User: What surface does the binder cover on this target, a DUF3168 domain-containing protein from Planctomycetaceae?

Target sequence: MATLEEAVRAMLLSLDAVTDLVGDRIRPDILDRSDDPPAILVKVEDEQLHTDLDGQGGLVKAVVVIEAIATTRIESRALERAIRLNGTDPGSGLQGYAGLVGEFDIRCCTLARRKPFFLERESDEDVDWYGIASFYEIEYPEPD

Starting minibinder, 77 residues: SQREIAAAFRRAAARMRADLRAAGPDGDFDALRRYYRRELERIRQRYVRDDDELFLYTQLYKQFMYLFGRVQDKVQQ

The two are predicted to dock like this:
Amino acid sequence: MATLEEAVRAMLLSLDAVTDLVGDRIRPDILDRSDDPPAILVKVEDEQLHTDLDGQGGLVKAVVVIEAIATTRIESRALERAIRLNGTDPGSGLQGYAGLVGEFDIRCCTLARRKPFFLERESDEDVDWYGIASFYEIEYPEPD
Amino acid sequence: SQREIAAAFRRAAARMRADLRAAGPDGDFDALRRYYRRELERIRQRYVRDDDELFLYTQLYKQFMYLFGRVQDKVQQ
């Protein structure tokens, strides 16, 4: 993985409850024109590098926004829950995720806040978007 | 205001559909995409004043560019 967005996409693809709903429709920033909701958008909103006392490489604290986009409110809530929890095992979803993902040694991943949104369709041939933007704080040592 | 942002996007989307359809299958869609990115930036500069309006703008931008690709595909079928 060359970027944090790619690593987060890989994390989401490893979650069966997520892929059951969206398949591989997990995109950076903007949905692909072939994607029909439900789908997921991933964006790194912010990154802060915290160097150690010696000024050497340190811990990155990032805010990653994950948007669960669907055509009904019920579906968007189900997708947000699948992302956060995946299933019944503690830490099986993004909430509480830790592990090596490519070059990224994910030390923790914690939901900080959610922001629901609704975008009415622009024409009768389109669909409404019911979305939930989830802001995850992700910590990892700066990759070499 | 949020109403002004949504109304501006609605007007831009209507123009975008008309322009893409008029351009036809052999249209210069890269040029049209660049034109509409500039139009959306003008909406941001004119109407977006605070973080809530920025959030709405960002979601509408994402939806707009997705719809651009969808309309382009239909025109090129």

Expert: It covers a patch of strands and the acid-rich loops beside it. Binder helix 3 lies across target F117, L119 and E67 and reaches the loop around target R33, while helix 1 meets the loop carrying target E122 and D126. All structures and binding outcomes here come from computational prediction, not measurement.

User: In the first trial, would binder mutations Q59->N and K62->R help or hurt the interaction?

Expert: Hurt, badly, by prediction. Originally, Q59 hydrogen-bonds to target E67 and rests on F117 and L119, while K62 forms a salt bridge with E67. The variant has no reliable placement, so its contacts are unknown and neither mutation can be singled out.

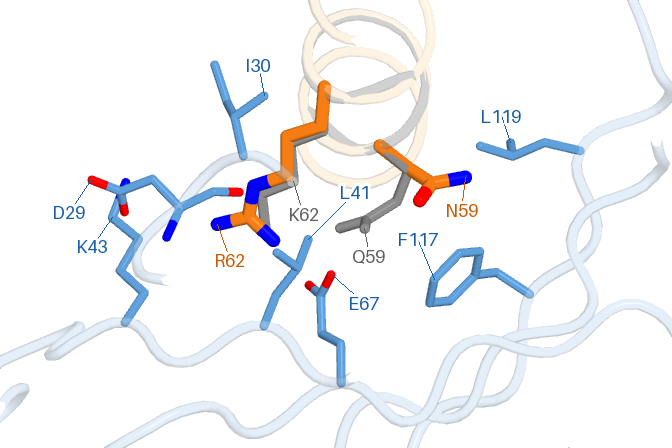
Q59->N and K62->R laid onto the earlier design's pose near target E67, F117 and L119, with old side chains gray, new ones orange and target residues blue. In every panel, a dashed line is a polar contact in that particular model; the text follows the consensus of the predictions, so the two can differ.

User: Is A13->I with R33->E an improvement over the running best?

Expert: Yes, a predicted improvement, and both carry forward. In helix 1, isoleucine touches target E122 as alanine does. In helix 2, the binder's R33 sits near the target's own R33, and glutamate removes that repulsion without forming a lasting contact. Charge relief is a plausible cause, though neither mutation is tested alone.

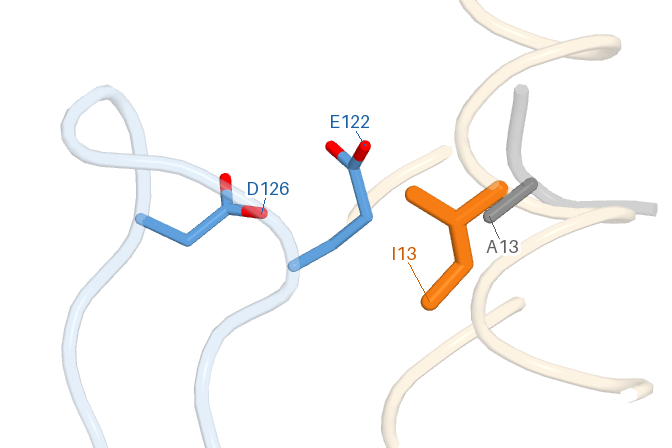
A13->I beside target E122 and D126.

User: Does R21->N with R70->I make the binder stick better?

Expert: No, predicted binding gets worse. R21 gives up its salt bridge to target E125. R70, in helix 3, bridges to target D36 and hydrogen-bonds to the backbone of target R33 and D35, whereas isoleucine merely leans on R33. Either loss could matter.

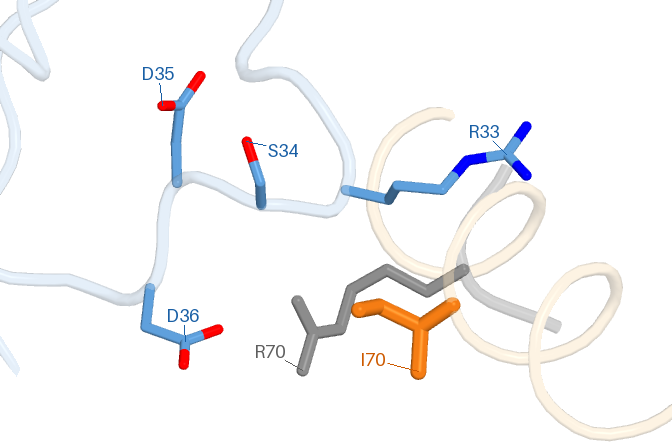
R70->I beside target R33, D35 and D36.

User: Judge R70->M alone: does binding drop?

Expert: Yes, it is predicted to drop. Methionine still lies against target R33 but loses the backbone hydrogen bonds and the bridge to D36. A new bond from binder Y66 to D36 apparently cannot compensate, suggesting this loop wants a polar partner at position 70.

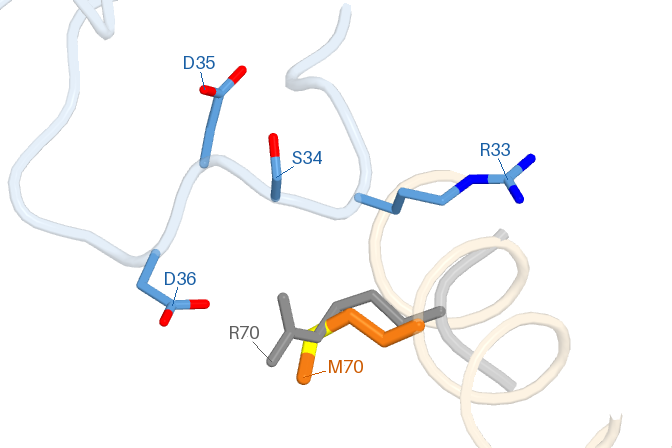
R70->M beside target R33, D35 and D36.

User: True or false: Q59->Y strengthens binding.

Expert: False; predicted binding gets much weaker. Glutamine bonds to target E67 while covering F117 and L119, but with tyrosine the complex cannot be modelled with confidence. A rigid ring may suit this central spot poorly.

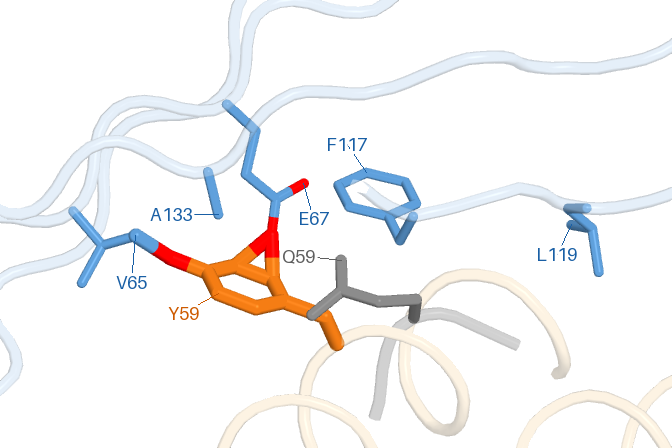
Q59->Y beside target E67, F117 and L119.

User: If we swap in Q59->M and R70->N, does the binder hold on any differently?

Expert: Not really; the prediction is about the same. Methionine loses the hydrogen bond to target E67 but touches it, along with F117 and L119. Asparagine keeps a backbone bond to target R33 and loses the D36 bridge, while binder K62 gains one to target D29. Gains and losses may cancel, and the running best stands.

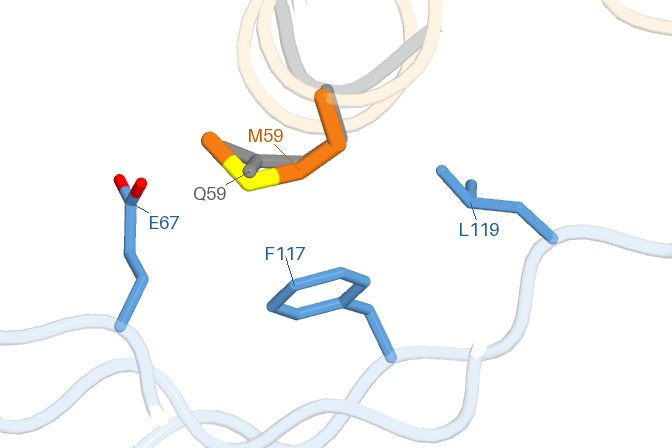
Q59->M beside target E67, F117 and L119.

User: Would D73->E help or hurt?

Expert: Neither, really, in the prediction. Near the end of helix 3, aspartate forms a salt bridge with target R33, and the longer glutamate keeps only the touch. That bridge seems dispensable, but D73 stays.

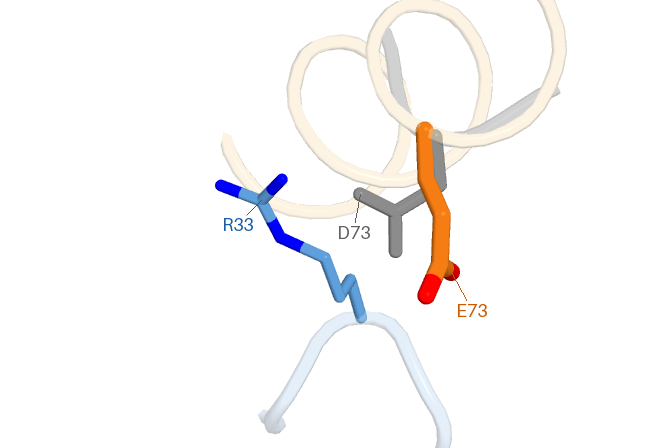
D73->E beside target R33.

User: Does R10->Y with A14->R improve on the running best?

Expert: No, it is predicted to be on par, so neither is kept. In helix 1, tyrosine retains the contact with target E122 and adds a hydrogen bond to the E120 backbone. R14 bridges to E122, which alanine only grazes. Binder K62 meanwhile slips off target D29 and I30, perhaps offsetting those gains.

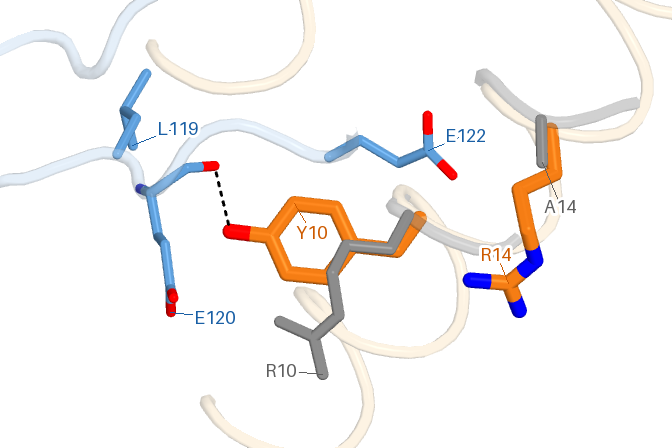
R10->Y and A14->R beside target L119, E120 and E122.

User: Do R17->H and G69->A make the binder stick better?

Expert: No, they worsen predicted binding. R17 reaches from helix 1 to bridge target E122, E125 and D126, while the shorter, mostly neutral histidine only brushes that loop. Alanine at 69 adds contact with target R33. The lost bridges are the likelier cause, though the mutations come together.

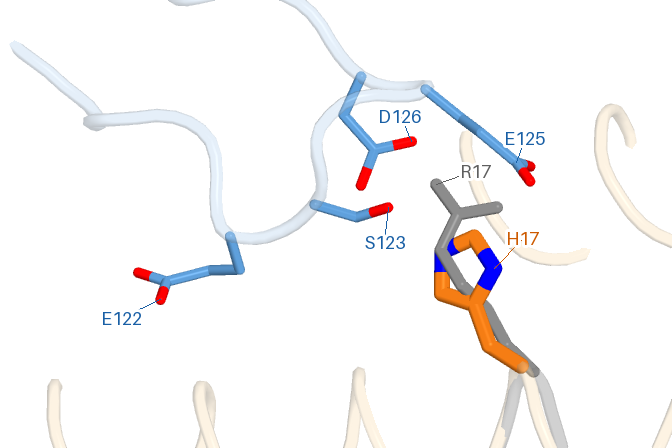
R17->H beside target E122, S123, E125 and D126.

User: Judge Y66->V with R70->N: does binding drop?

Expert: Yes, the predicted drop is steep, leaving no dependable placement. Y66 normally nestles among target L31, D32, R33 and W129 and hydrogen-bonds to the D35 backbone, a span valine is unlikely to match. R70 also grips that loop, but R70->N is tolerated alongside Q59->M, so suspicion falls mainly on losing the tyrosine.

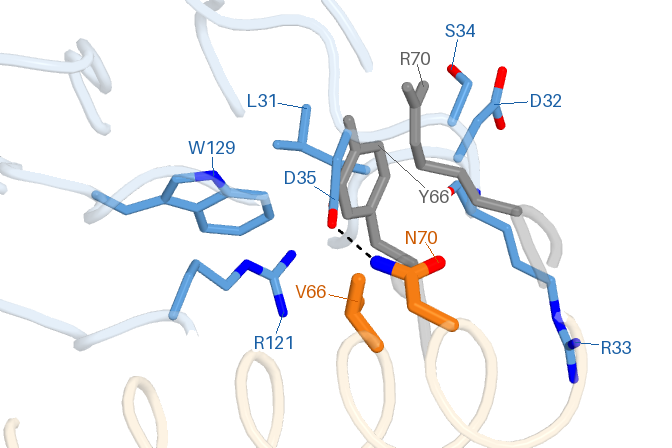
Y66->V and R70->N beside target L31, D32, R33, D35 and W129.

User: True or false: Q59->R with Q63->R strengthens binding.

Expert: True, predicted binding improves, and both join the running best. R59 still covers target F117 and L119 and turns the hydrogen bond with E67 into a salt bridge. R63, one helical turn along, stays against target L119 and W129 while adding a bridge to E122 and bonds to the L119 and E120 backbone. Arginine likely suits both spots because its stem covers hydrophobic surface and its tip reaches an acid, though their separate contributions are unknown.

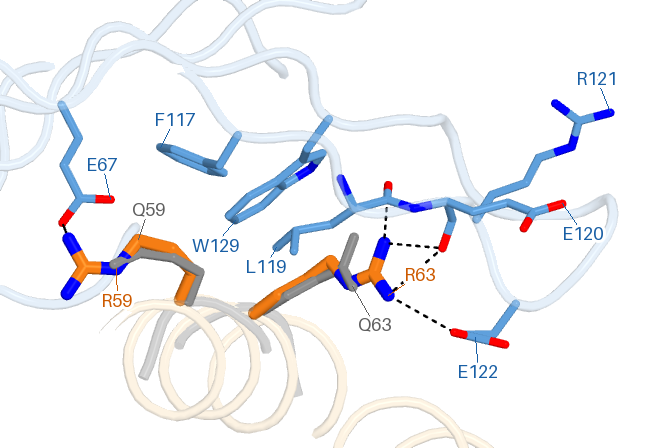
Q59->R and Q63->R beside target E67, F117, L119, E122 and W129.

User: With R70->K, does the binder hold on any differently?

Expert: Not really; the modelled hold is similar, and R70 stays. Lysine loses the bond to the target's D35 backbone but preserves the R33 contacts and the D36 bridge, so it seems to do most of arginine's job.

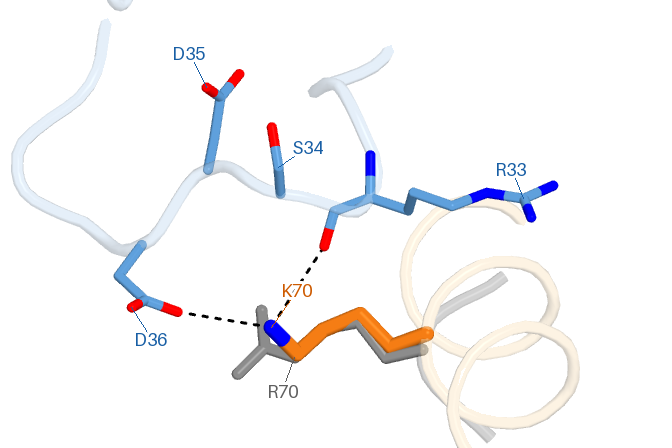
R70->K beside target R33, D35 and D36.

User: Would I13->S with R59->D help or hurt?

Expert: Hurt, according to the prediction. Serine still touches target E122. Aspartate still meets target F117 and L119, but puts a negative charge beside E67 where arginine has a salt bridge, and binder K62 loses its bridge to E67 too. Repulsion is a reasonable explanation.

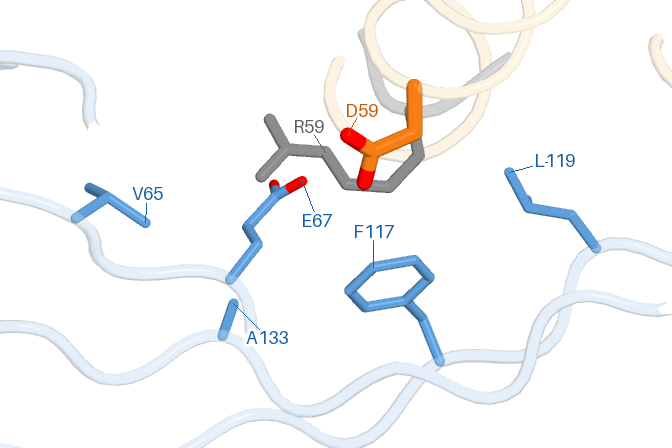
R59->D beside target E67, F117 and L119.

User: Is I13->S alone an improvement over the running best?

Expert: Yes, a predicted improvement, and it is kept. Isoleucine only presses against target E122, whereas serine also hydrogen-bonds to it, and binder R17 gains contact with target S123. A small hydroxyl-bearing residue seems a better neighbor for this acid. The result also points to R59->D as the cause of the previous setback.

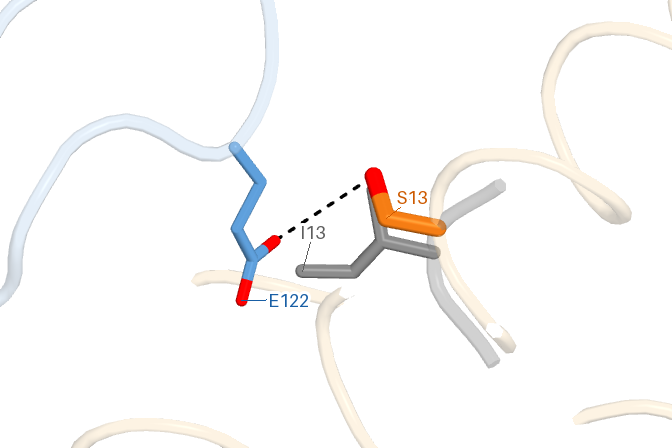
I13->S beside target E122.

User: Does R17->T make the binder stick better?

Expert: No, predicted binding is worse. Arginine lies against target S123 and bridges E125 and D126, while threonine scarcely reaches E125. With only one mutation involved, this supports a need for length and positive charge here.

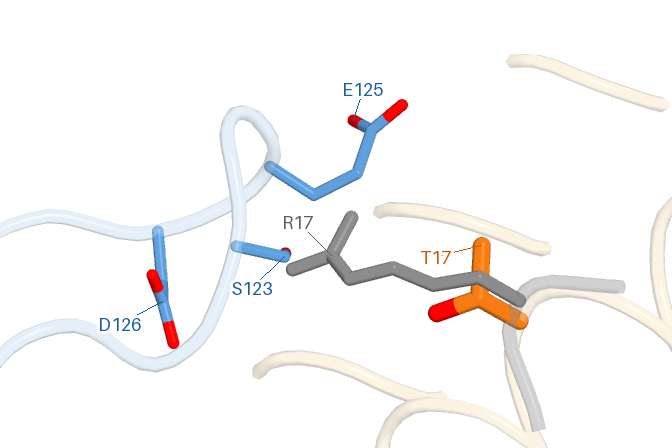
R17->T beside target S123, E125 and D126.

User: Judge R17->N with R59->Y: does binding drop?

Expert: Yes, it drops sharply in the prediction. Asparagine forfeits the bridges to target E125 and D126. Tyrosine does fit against target F117 and L119 here and hydrogen-bonds to E67, but the salt bridge is gone. Both positions are sensitive in earlier trials, so both may contribute.

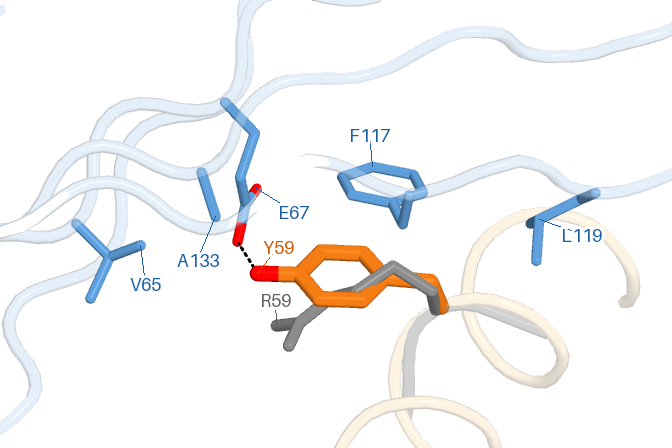
R59->Y beside target E67, F117 and L119.

User: True or false: G69->E strengthens binding.

Expert: False; predicted binding is essentially unchanged, and G69 stays. Glutamate might seem a natural partner for target R33, but like glycine it only skims that residue and forms no salt bridge.

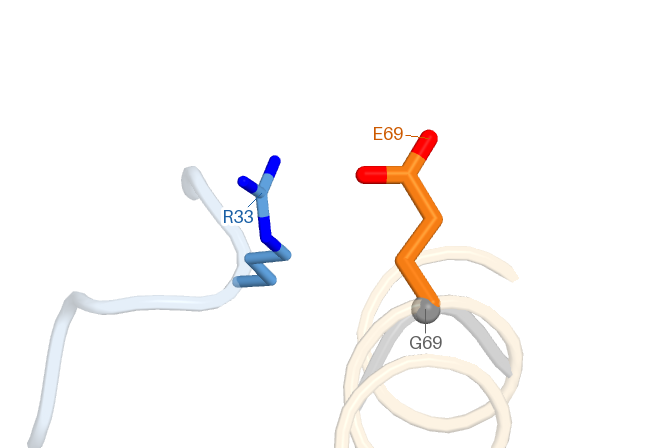
G69->E beside target R33.

User: If we swap in L67->I, does the binder hold on any differently?

Expert: Not really; the prediction is much as before, so leucine stays. It rests against target D126, which isoleucine hardly reaches. Binder R10 also shifts from touching target E122 to bridging E120. Close contact at position 67 appears to matter little.

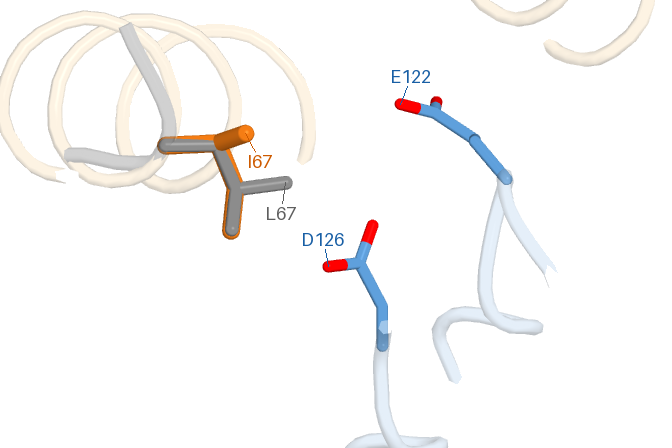
L67->I beside target E122 and D126.

User: Which design is best overall?

Expert: The one carrying A13->S, R33->E, Q59->R and Q63->R. It is predicted to bind far better than the start, with a confidently modelled interface.

Final sequence: SQREIAAAFRRASARMRADLRAAGPDGDFDALERYYRRELERIRQRYVRDDDELFLYTRLYKRFMYLFGRVQDKVQQ

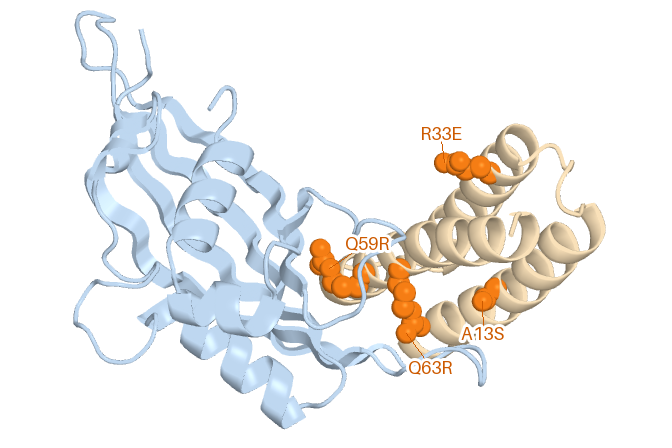
The whole final complex, with the target pale blue, the binder pale orange and side chains that differ from the start as orange spheres.

User: What does this target want from a binder?

Expert: The predictions favor a helix that covers the hydrophobic strand patch and offers long, positive side chains to the surrounding acids. Arginines at binder 59 and 63, tested as a pair, cover target F117, L119 and W129 while reaching E67 and E122. K62 bridges target D29 and E67, and Y66 sits between the R33 loop and W129. Binder F55 and D52 meet target K115, although no trial tests them.

Along the loops, the predictions favor arginine at 17 for target E125 and D126, serine over isoleucine at 13 for E122, and arginine or lysine at 70 for D36. Positions 67, 69 and 73 tolerate the mutations tried.

They disfavor aspartate or tyrosine at 59, shorter neutral residues at 17 and hydrophobic ones at 70. On evidence from paired mutations only, it also seems best to avoid shrinking Y66 or placing a positive charge at binder 33, close to the target's R33.